# Shaping a nanobody against the head-to-tail stopper

A phenylalanine stands out among the leucines and isoleucines of one surface of the head-to-tail stopper, a site built from β-strands and their adjoining loops. The binder directed at it is a nanobody of 123 residues.

Target sequence, possibly one domain of the protein: MIHIPFTGNLAAQRRITTVHRIDVTEHGADPGADARVQLKDTDSNGVLLCDIRLAPKESRHIAFSPPLYFPAGVYLQVSAGTVRGSVTGE

Starting nanobody: QVQLQESGGGLVQAGGSLRLSCAASERISSFKGMGWFRQAPGREREFLAQIFIKTGATYYAESVKDRTTISRDNAKNTVYLEMNNLNADDTGIYFCAAADSLGIGRPDDFDYWGQGTQVTVSS

A model of the two together, with the target as the first chain:
């Protein structure tokens, strides 16, 4: 199980084809802003598998059962706002 | 026009179990996700569980994950919620919802809503 931290887009992780968990917090300057994080296969043009919205200063902790499958590796796009977090997968 | 109809609500004793059904007016494969929420009087709708229709992946609210199961039957255009070990805090209106998107766990990620079914847990 690999844990990868991120503070912006996460470049394609070819060795991570299953995502078990994502932990993410909106981390913009006070009072914060709405944020959006997208999990895609391969790259920014890849198949979208999960679309996560965050309110200002919100934290989300999402475990998938079964894990989400990314045949060519997980790519994470921060499409709005400022976040930090980690992806856990294998 | 999409219609979702919940059934299986009613009075349940504390410690008992709940099994709800949500029948869709069209094939559930036309949605990207389906899920369950509940609402107690004076409170906001609370997310319980979601299933992504294509992959079968499920996601549960932390507060109920140990005792809750979402499942589907594509042939019957139906999604189910099973919840065990009920207590008074589980009393409320239970809503089925469906999404055209891959959003997760928020009411505004869901595009279609059922009318809701009342569940009352007696002590």
């Amino acid at each position: 199980m690999i844990h990868i931290p991120f503070t912006g887009n996460l470049a394609a992780q070819r060795r991570i084809t299953t995502v078990h968990r994502i932990d993410v917090t909106e981390h913009g300057a006070d009072p914060g802003a709405d944020a959006r994080v997208q999990l895609k296969d391969t790259d920014s043009n890849g198949v979208l598998l999960c679309d996560i919205r965050l309110a200002p200063k919100e934290s989300r902790h999402i475990a998938f059962s079964p894990p989400l499958y990314f045949p060519a590796g997980v790519y994470l796009q921060v499409s709005a706002g400022t976040v930090r977090g980690s992806v856990t997968g294998e | 026009q999409v219609q979702l109809q919940e059934s299986g609500g009613g009075l349940v004793q504390a410690g008992g179990s709940l099994r709800l059904s949500c029948a869709a007016s069209e094939r559930i494969s036309s949605f990207k996700g389906m899920g369950w929420f509940r609402q107690a009087p004076g409170r906001e709708r609370e997310f319980l569980a979601q299933i992504f229709i294509k992959t079968g992946a499920t996601y549960y609210a932390e507060s109920v994950k140990d005792r809750t199961t979402i499942s589907r039957d594509n042939a019957k255009n139906t999604v189910y919620l099973e919840m065990n070990n009920l207590n008074a805090d589980d009393t409320g209106i239970y809503f089925c919802a469906a999404a055209d998107s891959l959003g997760i766990g928020r009411p505004d990620d869901f595009d279609y809503w059922g009318q809701g079914t009342q569940v009352t847990v007696s002590s």

All structures and outcomes here come from computation, and none is measured at the bench. Residues are numbered sequentially along each chain, without an antibody numbering scheme. Each variant alters the nanobody and is compared with the working design, the best one so far.

At the outset, the binder's CDR2 meets the target's I62, F64 and S65. Its CDR3 covers the target's hydrophobic L48, L49, C50 and I52, extends to I62 and F64, and reaches the charged R53, E58 and R60.

## 1. D109E

D109E is predicted to be damaging. The CDR3 aspartate forms a salt bridge with the target's R53, whereas the glutamate variant cannot be placed reliably on the target. Since the charge is unchanged, the extra methylene probably upsets the geometry of the pair.

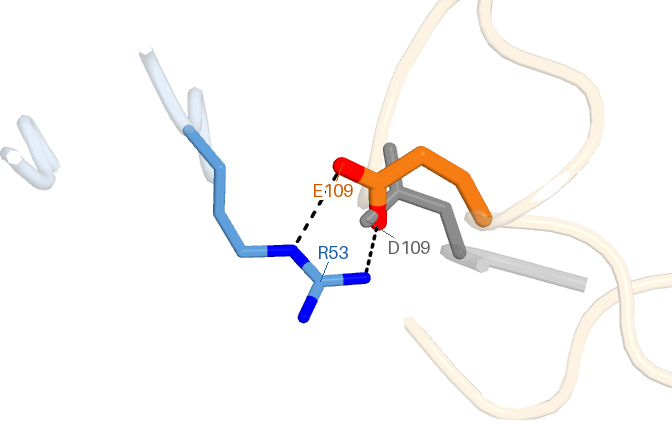
D109E beside the target's R53, with the old side chain in gray, the new one in orange and target residues in blue. Here and below, any dashes link polar atoms that lie close in one sampled model; some don't hold up in repeat predictions, and the text doesn't count them.

## 2. G105D

G105D is predicted to be severely damaging. This CDR3 glycine only grazes the target's R60. An aspartate might seem a natural partner for that arginine, yet no dependable complex emerges, perhaps because the loop needs glycine's small size or backbone freedom.

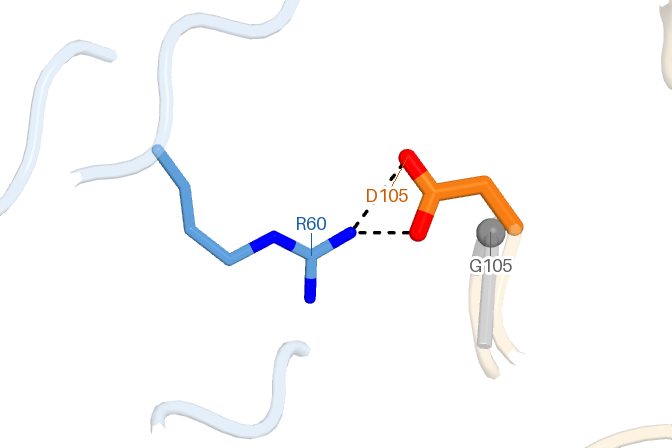
G105D and the target's R60.

## 3. A57P

For A57P, in CDR2, the prediction is advantageous. Alanine makes only glancing contact with the target's S65, P66 and L68. Proline rests against L68, and the binder's F52 now reaches that leucine too. Better coverage of this hydrophobic loop residue plausibly explains the gain, and P57 enters the working design.

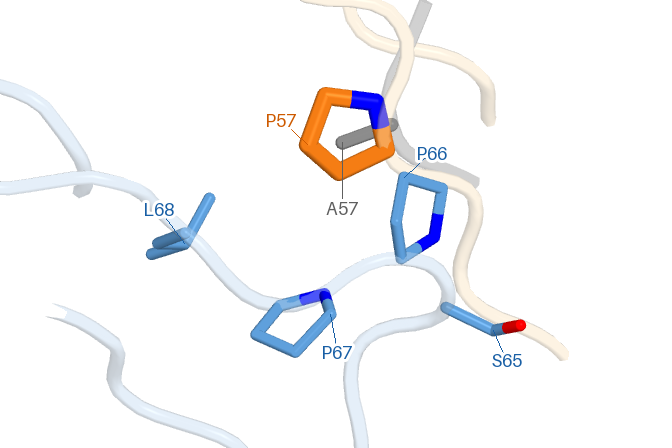
A57P with the target's S65, P66, P67 and L68.

## 4. G105F

G105F is predicted to do severe damage. Replacing glycine's light touch on the target's R60 with an aromatic ring leaves the binding mode uncertain. A nonpolar group fares as poorly as the acid, which suggests a constraint of shape.

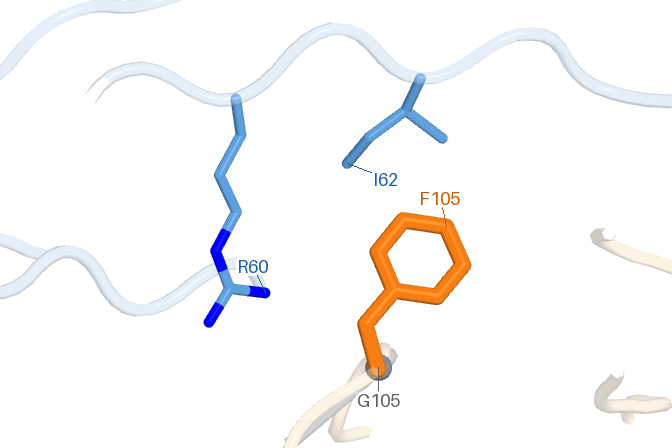
G105F near the target's R60 and I62.

## 5. G105R

G105R is likewise predicted to be severely damaging. It introduces a positive charge where glycine skirts the target's R60, and no reliable arrangement is found. Repulsion may contribute, but a need for glycine itself would account for the acidic, aromatic and basic results together.

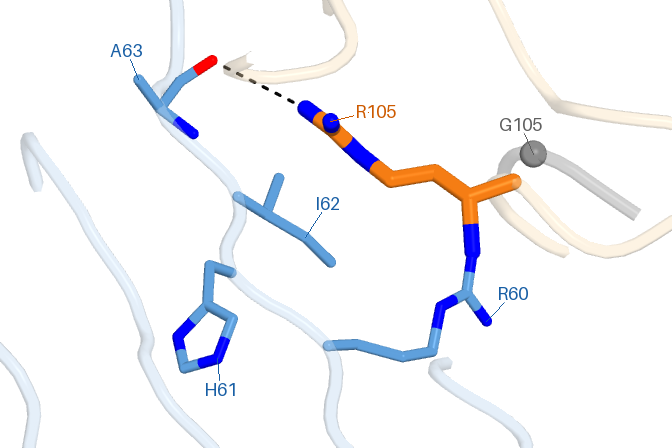
G105R alongside the target's R60, H61, I62 and A63.

## 6. L102I

The computed effect of L102I is severely damaging. The CDR3 leucine lies against the target's L48 and L49 while its backbone hydrogen-bonds to the backbone of the target's D51. With isoleucine, the complex cannot be modelled with confidence. The two side chains are isomers, so branching at the β-carbon, close to that backbone pairing, is the likely difficulty.

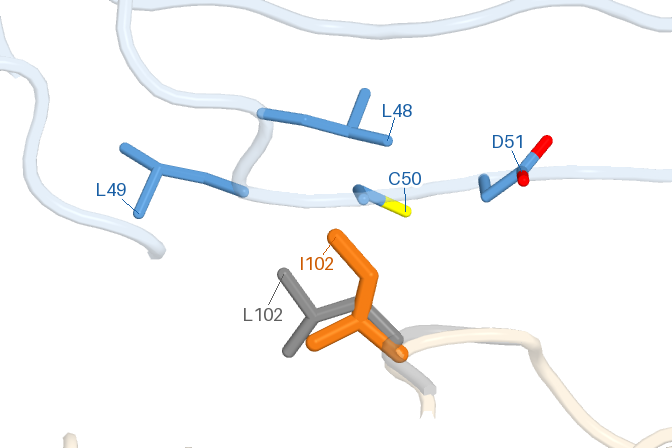
L102I with the target's L48, L49, C50 and D51.

## 7. F52L/R106L

Together, F52L/R106L are predicted to be severely damaging. The binder's F52 contacts the target's F64 and L68. Its R106 lies along the target's R53 and forms a salt bridge with E58, though it also sits near the like-charged R60. The variant gives up both an aromatic ring and a charge and has no trustworthy placement. Either change, or both, could be responsible.

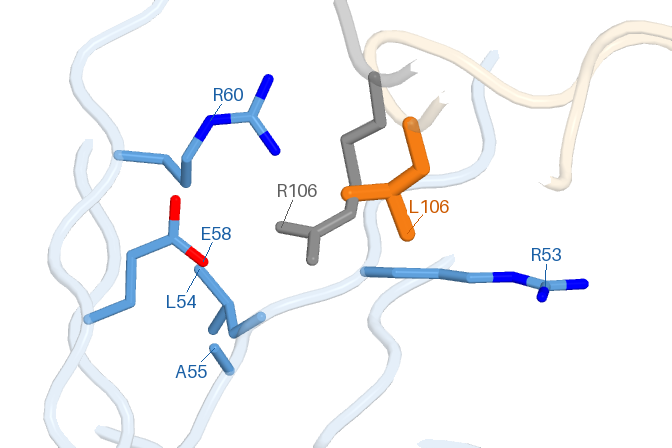
R106L among the target's R53, L54, A55, E58 and R60.

## 8. L102F

L102F is predicted to be tolerated, with essentially no net effect. Phenylalanine keeps leucine's contacts with the target's L48 and L49 and the backbone bond to D51, and adds C50. Elsewhere, the binder's F52 loses the target's F64, while its R106 is no longer close to the charge of the target's R60. These shifts may offset one another. The position evidently has room for a ring, but the working design keeps leucine.

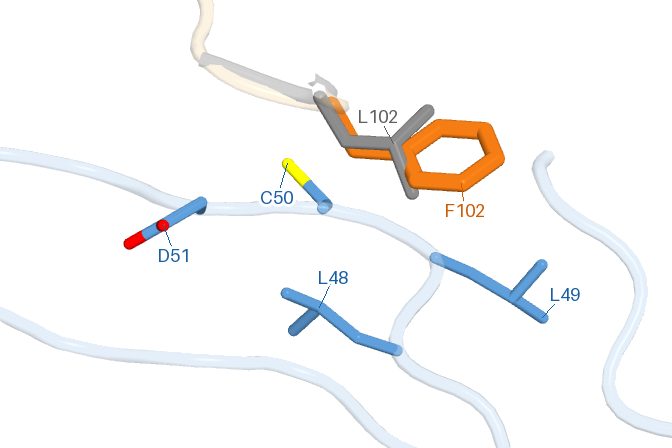
L102F against the target's L48, L49, C50 and D51.

## 9. Y59Q

Severe damage is predicted for Y59Q. The CDR2 tyrosine leans on the target's I62, and with glutamine the nanobody finds no convincing position. A polar amide is probably poor cover for this hydrophobic strand residue.

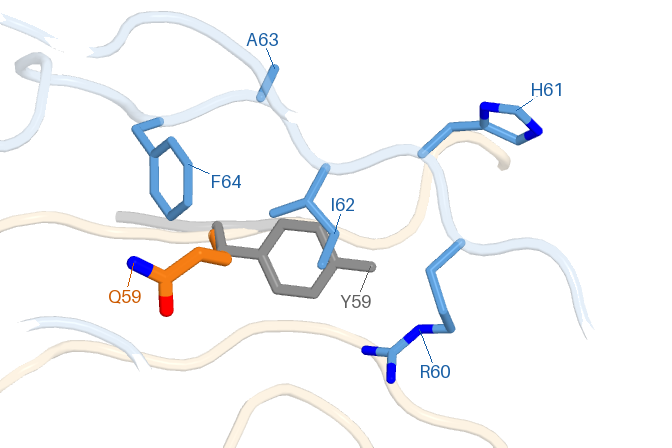
Y59Q beside the target's strand from R60 to F64.

## 10. L102M

L102M is predicted to be advantageous. Methionine preserves the contacts with the target's L48, L49 and D51 and extends to C50, although the binder's F52 loses the target's F64. Phenylalanine also reaches C50 without a gain, so that contact alone is no explanation. A flexible, unbranched chain may simply fit the patch more comfortably. M102 is carried forward.

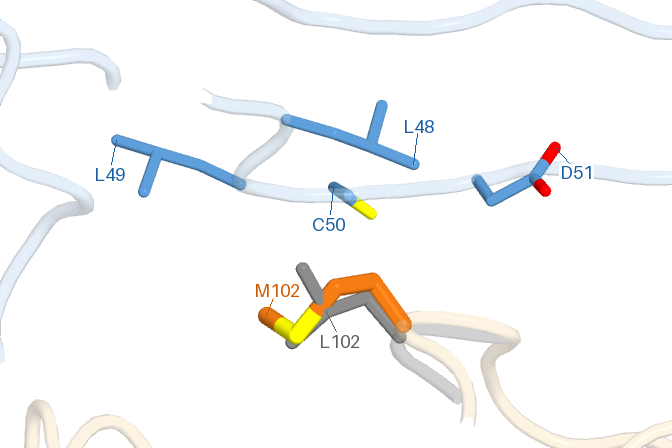
L102M against the target's L48, L49, C50 and D51.

## 11. P57W

P57W proves severely damaging in the prediction. Proline sits against the target's L68, but tryptophan yields no reliable complex. The indole is probably too bulky for the space beside this loop.

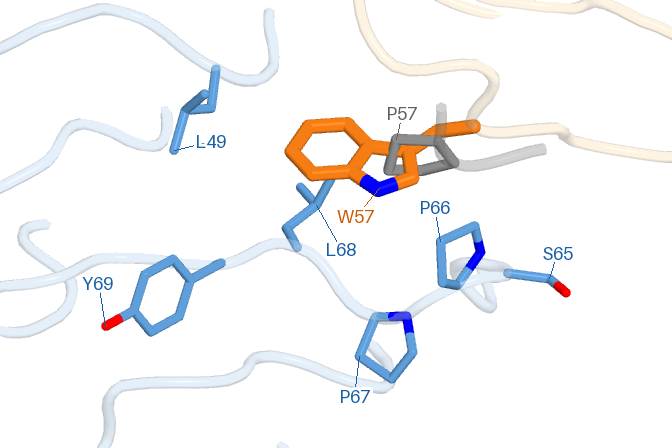
P57W with the target's L49 and residues S65 to Y69.

## 12. T58R

T58R, in CDR2, is predicted to be advantageous. Threonine pairs backbone to backbone with the target's S65 and makes a further hydrogen bond to that residue's main chain. Arginine retains only the backbone pairing in this model, so the contacts do not explain the improvement. R58 joins the working design.

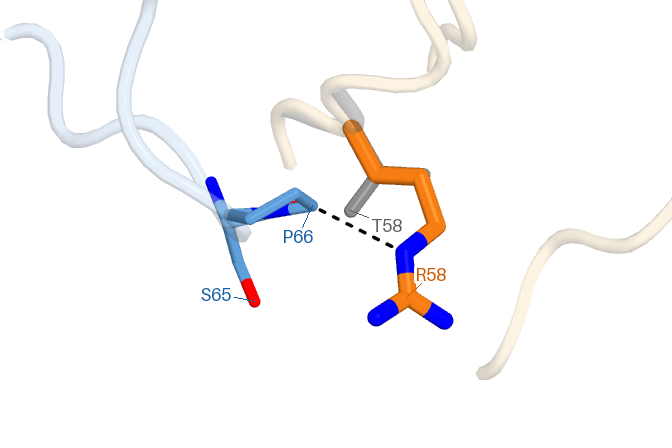
T58R beside the target's S65 and P66.

## 13. R106Y

The prediction for R106Y is damaging. Tyrosine still lies against the target's R53 and R60, and it touches and hydrogen-bonds to the target's E58, but arginine's salt bridge to that glutamate is gone. A neutral hydrogen bond appears to be an inadequate substitute for the charge pair.

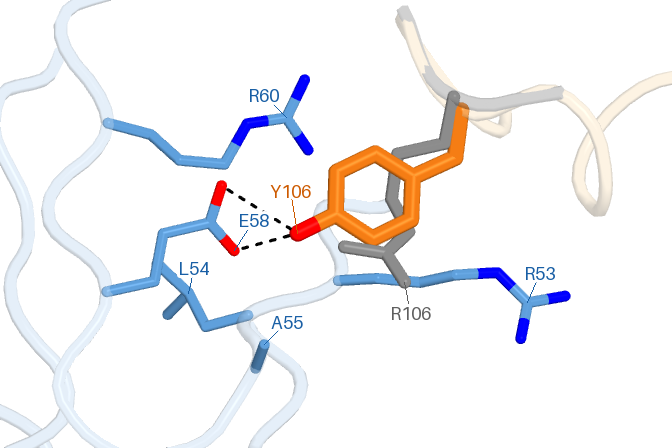
R106Y among the target's R53, L54, A55, E58 and R60.

## 14. R58M/I104D

R58M/I104D is predicted to be severely damaging. The binder's R58 pairs with the backbone of the target's S65. Its I104 nestles among the target's C50, I52, I62 and F64, with a backbone hydrogen bond to R60. No credible complex forms once both are replaced. Putting a carboxylate into that hydrophobic cluster is the likelier cause, although neither change is tested alone.

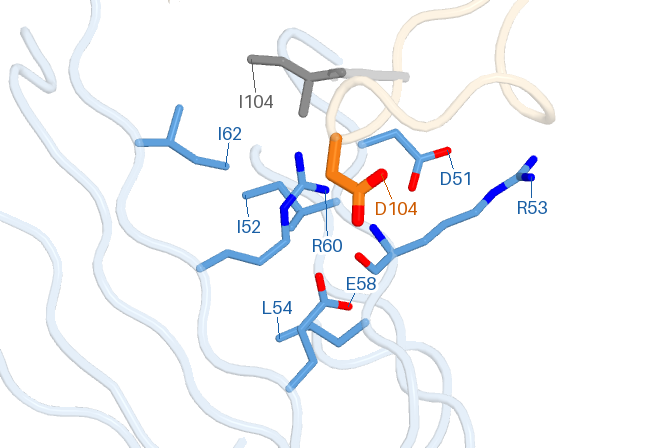
I104D, laid onto the earlier design's pose, with the target's D51, I52, R53, L54, E58, R60 and I62.

## 15. M102V/G103H

The pair M102V/G103H is predicted to cause severe damage. Valine keeps methionine's contacts with the target's L48, L49, C50 and D51. Where glycine only brushes the target's D51, histidine presses against D51 and R53 and hydrogen-bonds to the latter. The binder's F52 also regains the target's F64.

These richer contacts do not account for the loss. Valine shares isoleucine's β-branching, and histidine could strain the loop, but the two effects cannot be separated.

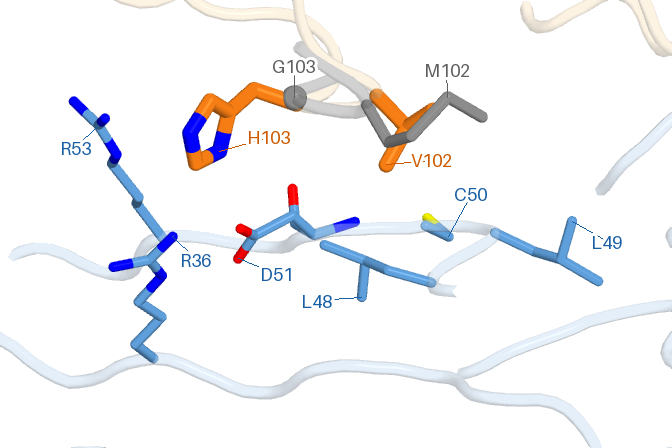
M102V/G103H with the target's R36, L48, L49, C50, D51 and R53.

## 16. P57V/Y59V

P57V/Y59V is predicted to be advantageous. The binder's V57 keeps proline's contact with the target's L68 and adds F64 and P66. Its V59 keeps tyrosine's contact with the target's I62 and also reaches F64. Meanwhile, the binder's F52 loses the target's L68, and its I104 loses the target's I52.

Valine favors extended backbones, and this pair may help CDR2 settle along the target's strand and close around F64. The gain belongs to the changes jointly, and both are kept.

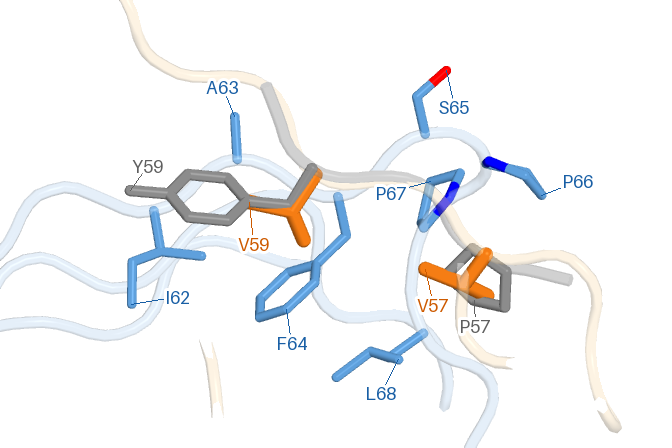
P57V/Y59V along the target's residues I62 to L68.

## 17. R58K

R58K is predicted to be tolerated, leaving the design about level. In the current working design, arginine has both the backbone pairing with the target's S65 and an additional hydrogen bond to its main chain. Lysine keeps only the pairing, which suggests that the additional bond matters little. Arginine stays.

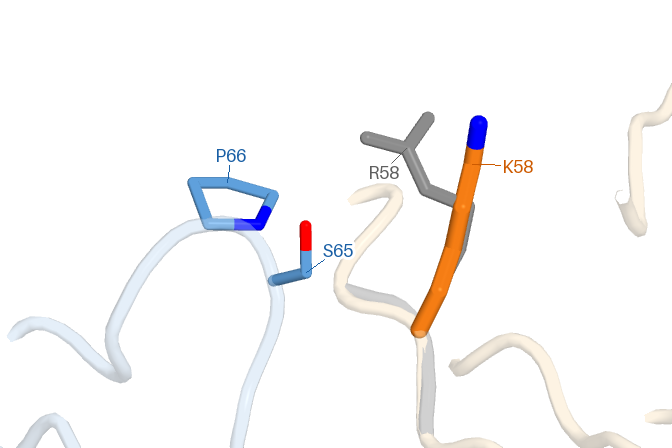
R58K beside the target's S65 and P66.

## 18. V59D

For V59D, the predicted effect is severely damaging. Valine covers the target's I62 and F64, whereas the aspartate variant has no dependable placement. As with glutamine, a polar group seems ill suited to this nonpolar surface.

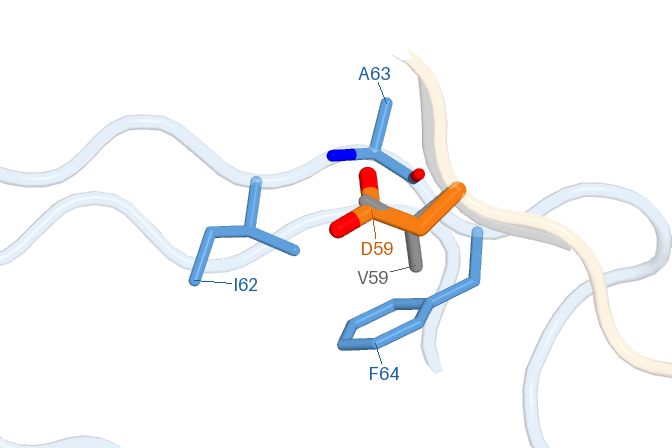
V59D, laid onto the earlier design's pose, with the target's I62, A63 and F64.

## 19. R58G

R58G is predicted to be damaging. Glycine preserves the backbone pairing with the target's S65 but loses arginine's additional bond, and the binder's K65 comes near the like-charged R21 of the target. Lysine does well enough without that bond, so a floppier backbone or the new repulsion is a more plausible cause.

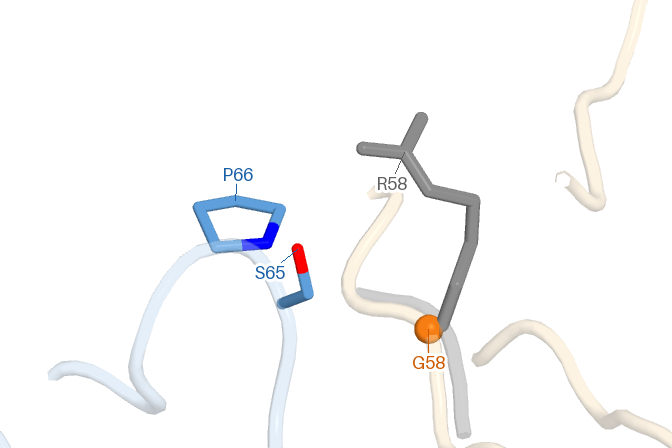
R58G beside the target's S65 and P66.

## The resulting design

The best design is variant 16, which differs from the start by A57V/T58R/Y59V/L102M. It is predicted to be far better than the starting nanobody, and its interface is modelled with confidence.

Final sequence: QVQLQESGGGLVQAGGSLRLSCAASERISSFKGMGWFRQAPGREREFLAQIFIKTGVRVYAESVKDRTTISRDNAKNTVYLEMNNLNADDTGIYFCAAADSMGIGRPDDFDYWGQGTQVTVSS

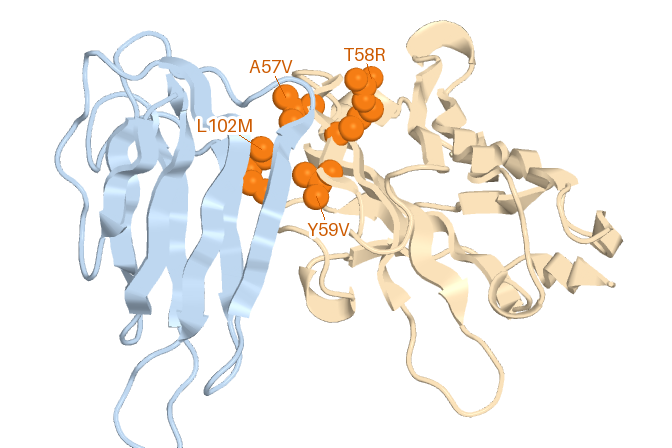
The whole final complex, with the target in pale blue, the binder in pale orange and the side chains that differ from the start as orange spheres.

## What the target wants from a binder

The predictions favor hydrophobic cover around the target's F64, supplied by the binder's V57, V59 and I104, which between them also reach the target's C50, I62, P66 and L68. Backbone hydrogen bonds from binder positions 58 and 102 to the target's S65 and D51 flank this core. Position 58 does best with a long basic side chain, either arginine or lysine. Position 102, over the target's L48, L49 and C50, does best with methionine and accepts leucine or phenylalanine.

At the charged edge, the models favor the binder's R106 opposite the target's E58 and its D109 opposite the target's R53, which the backbone of the binder's D108 also hydrogen-bonds. Binder position 105 is best left as glycine.

In the binder, the predictions argue against great bulk at 57, glycine at 58, polar residues at 59, β-branching at 102, loss of the positive charge at 106 and a longer acid at 109. Less certainly, because those changes come paired with others, they also disfavor leucine at 52, histidine at 103 and an acid at 104.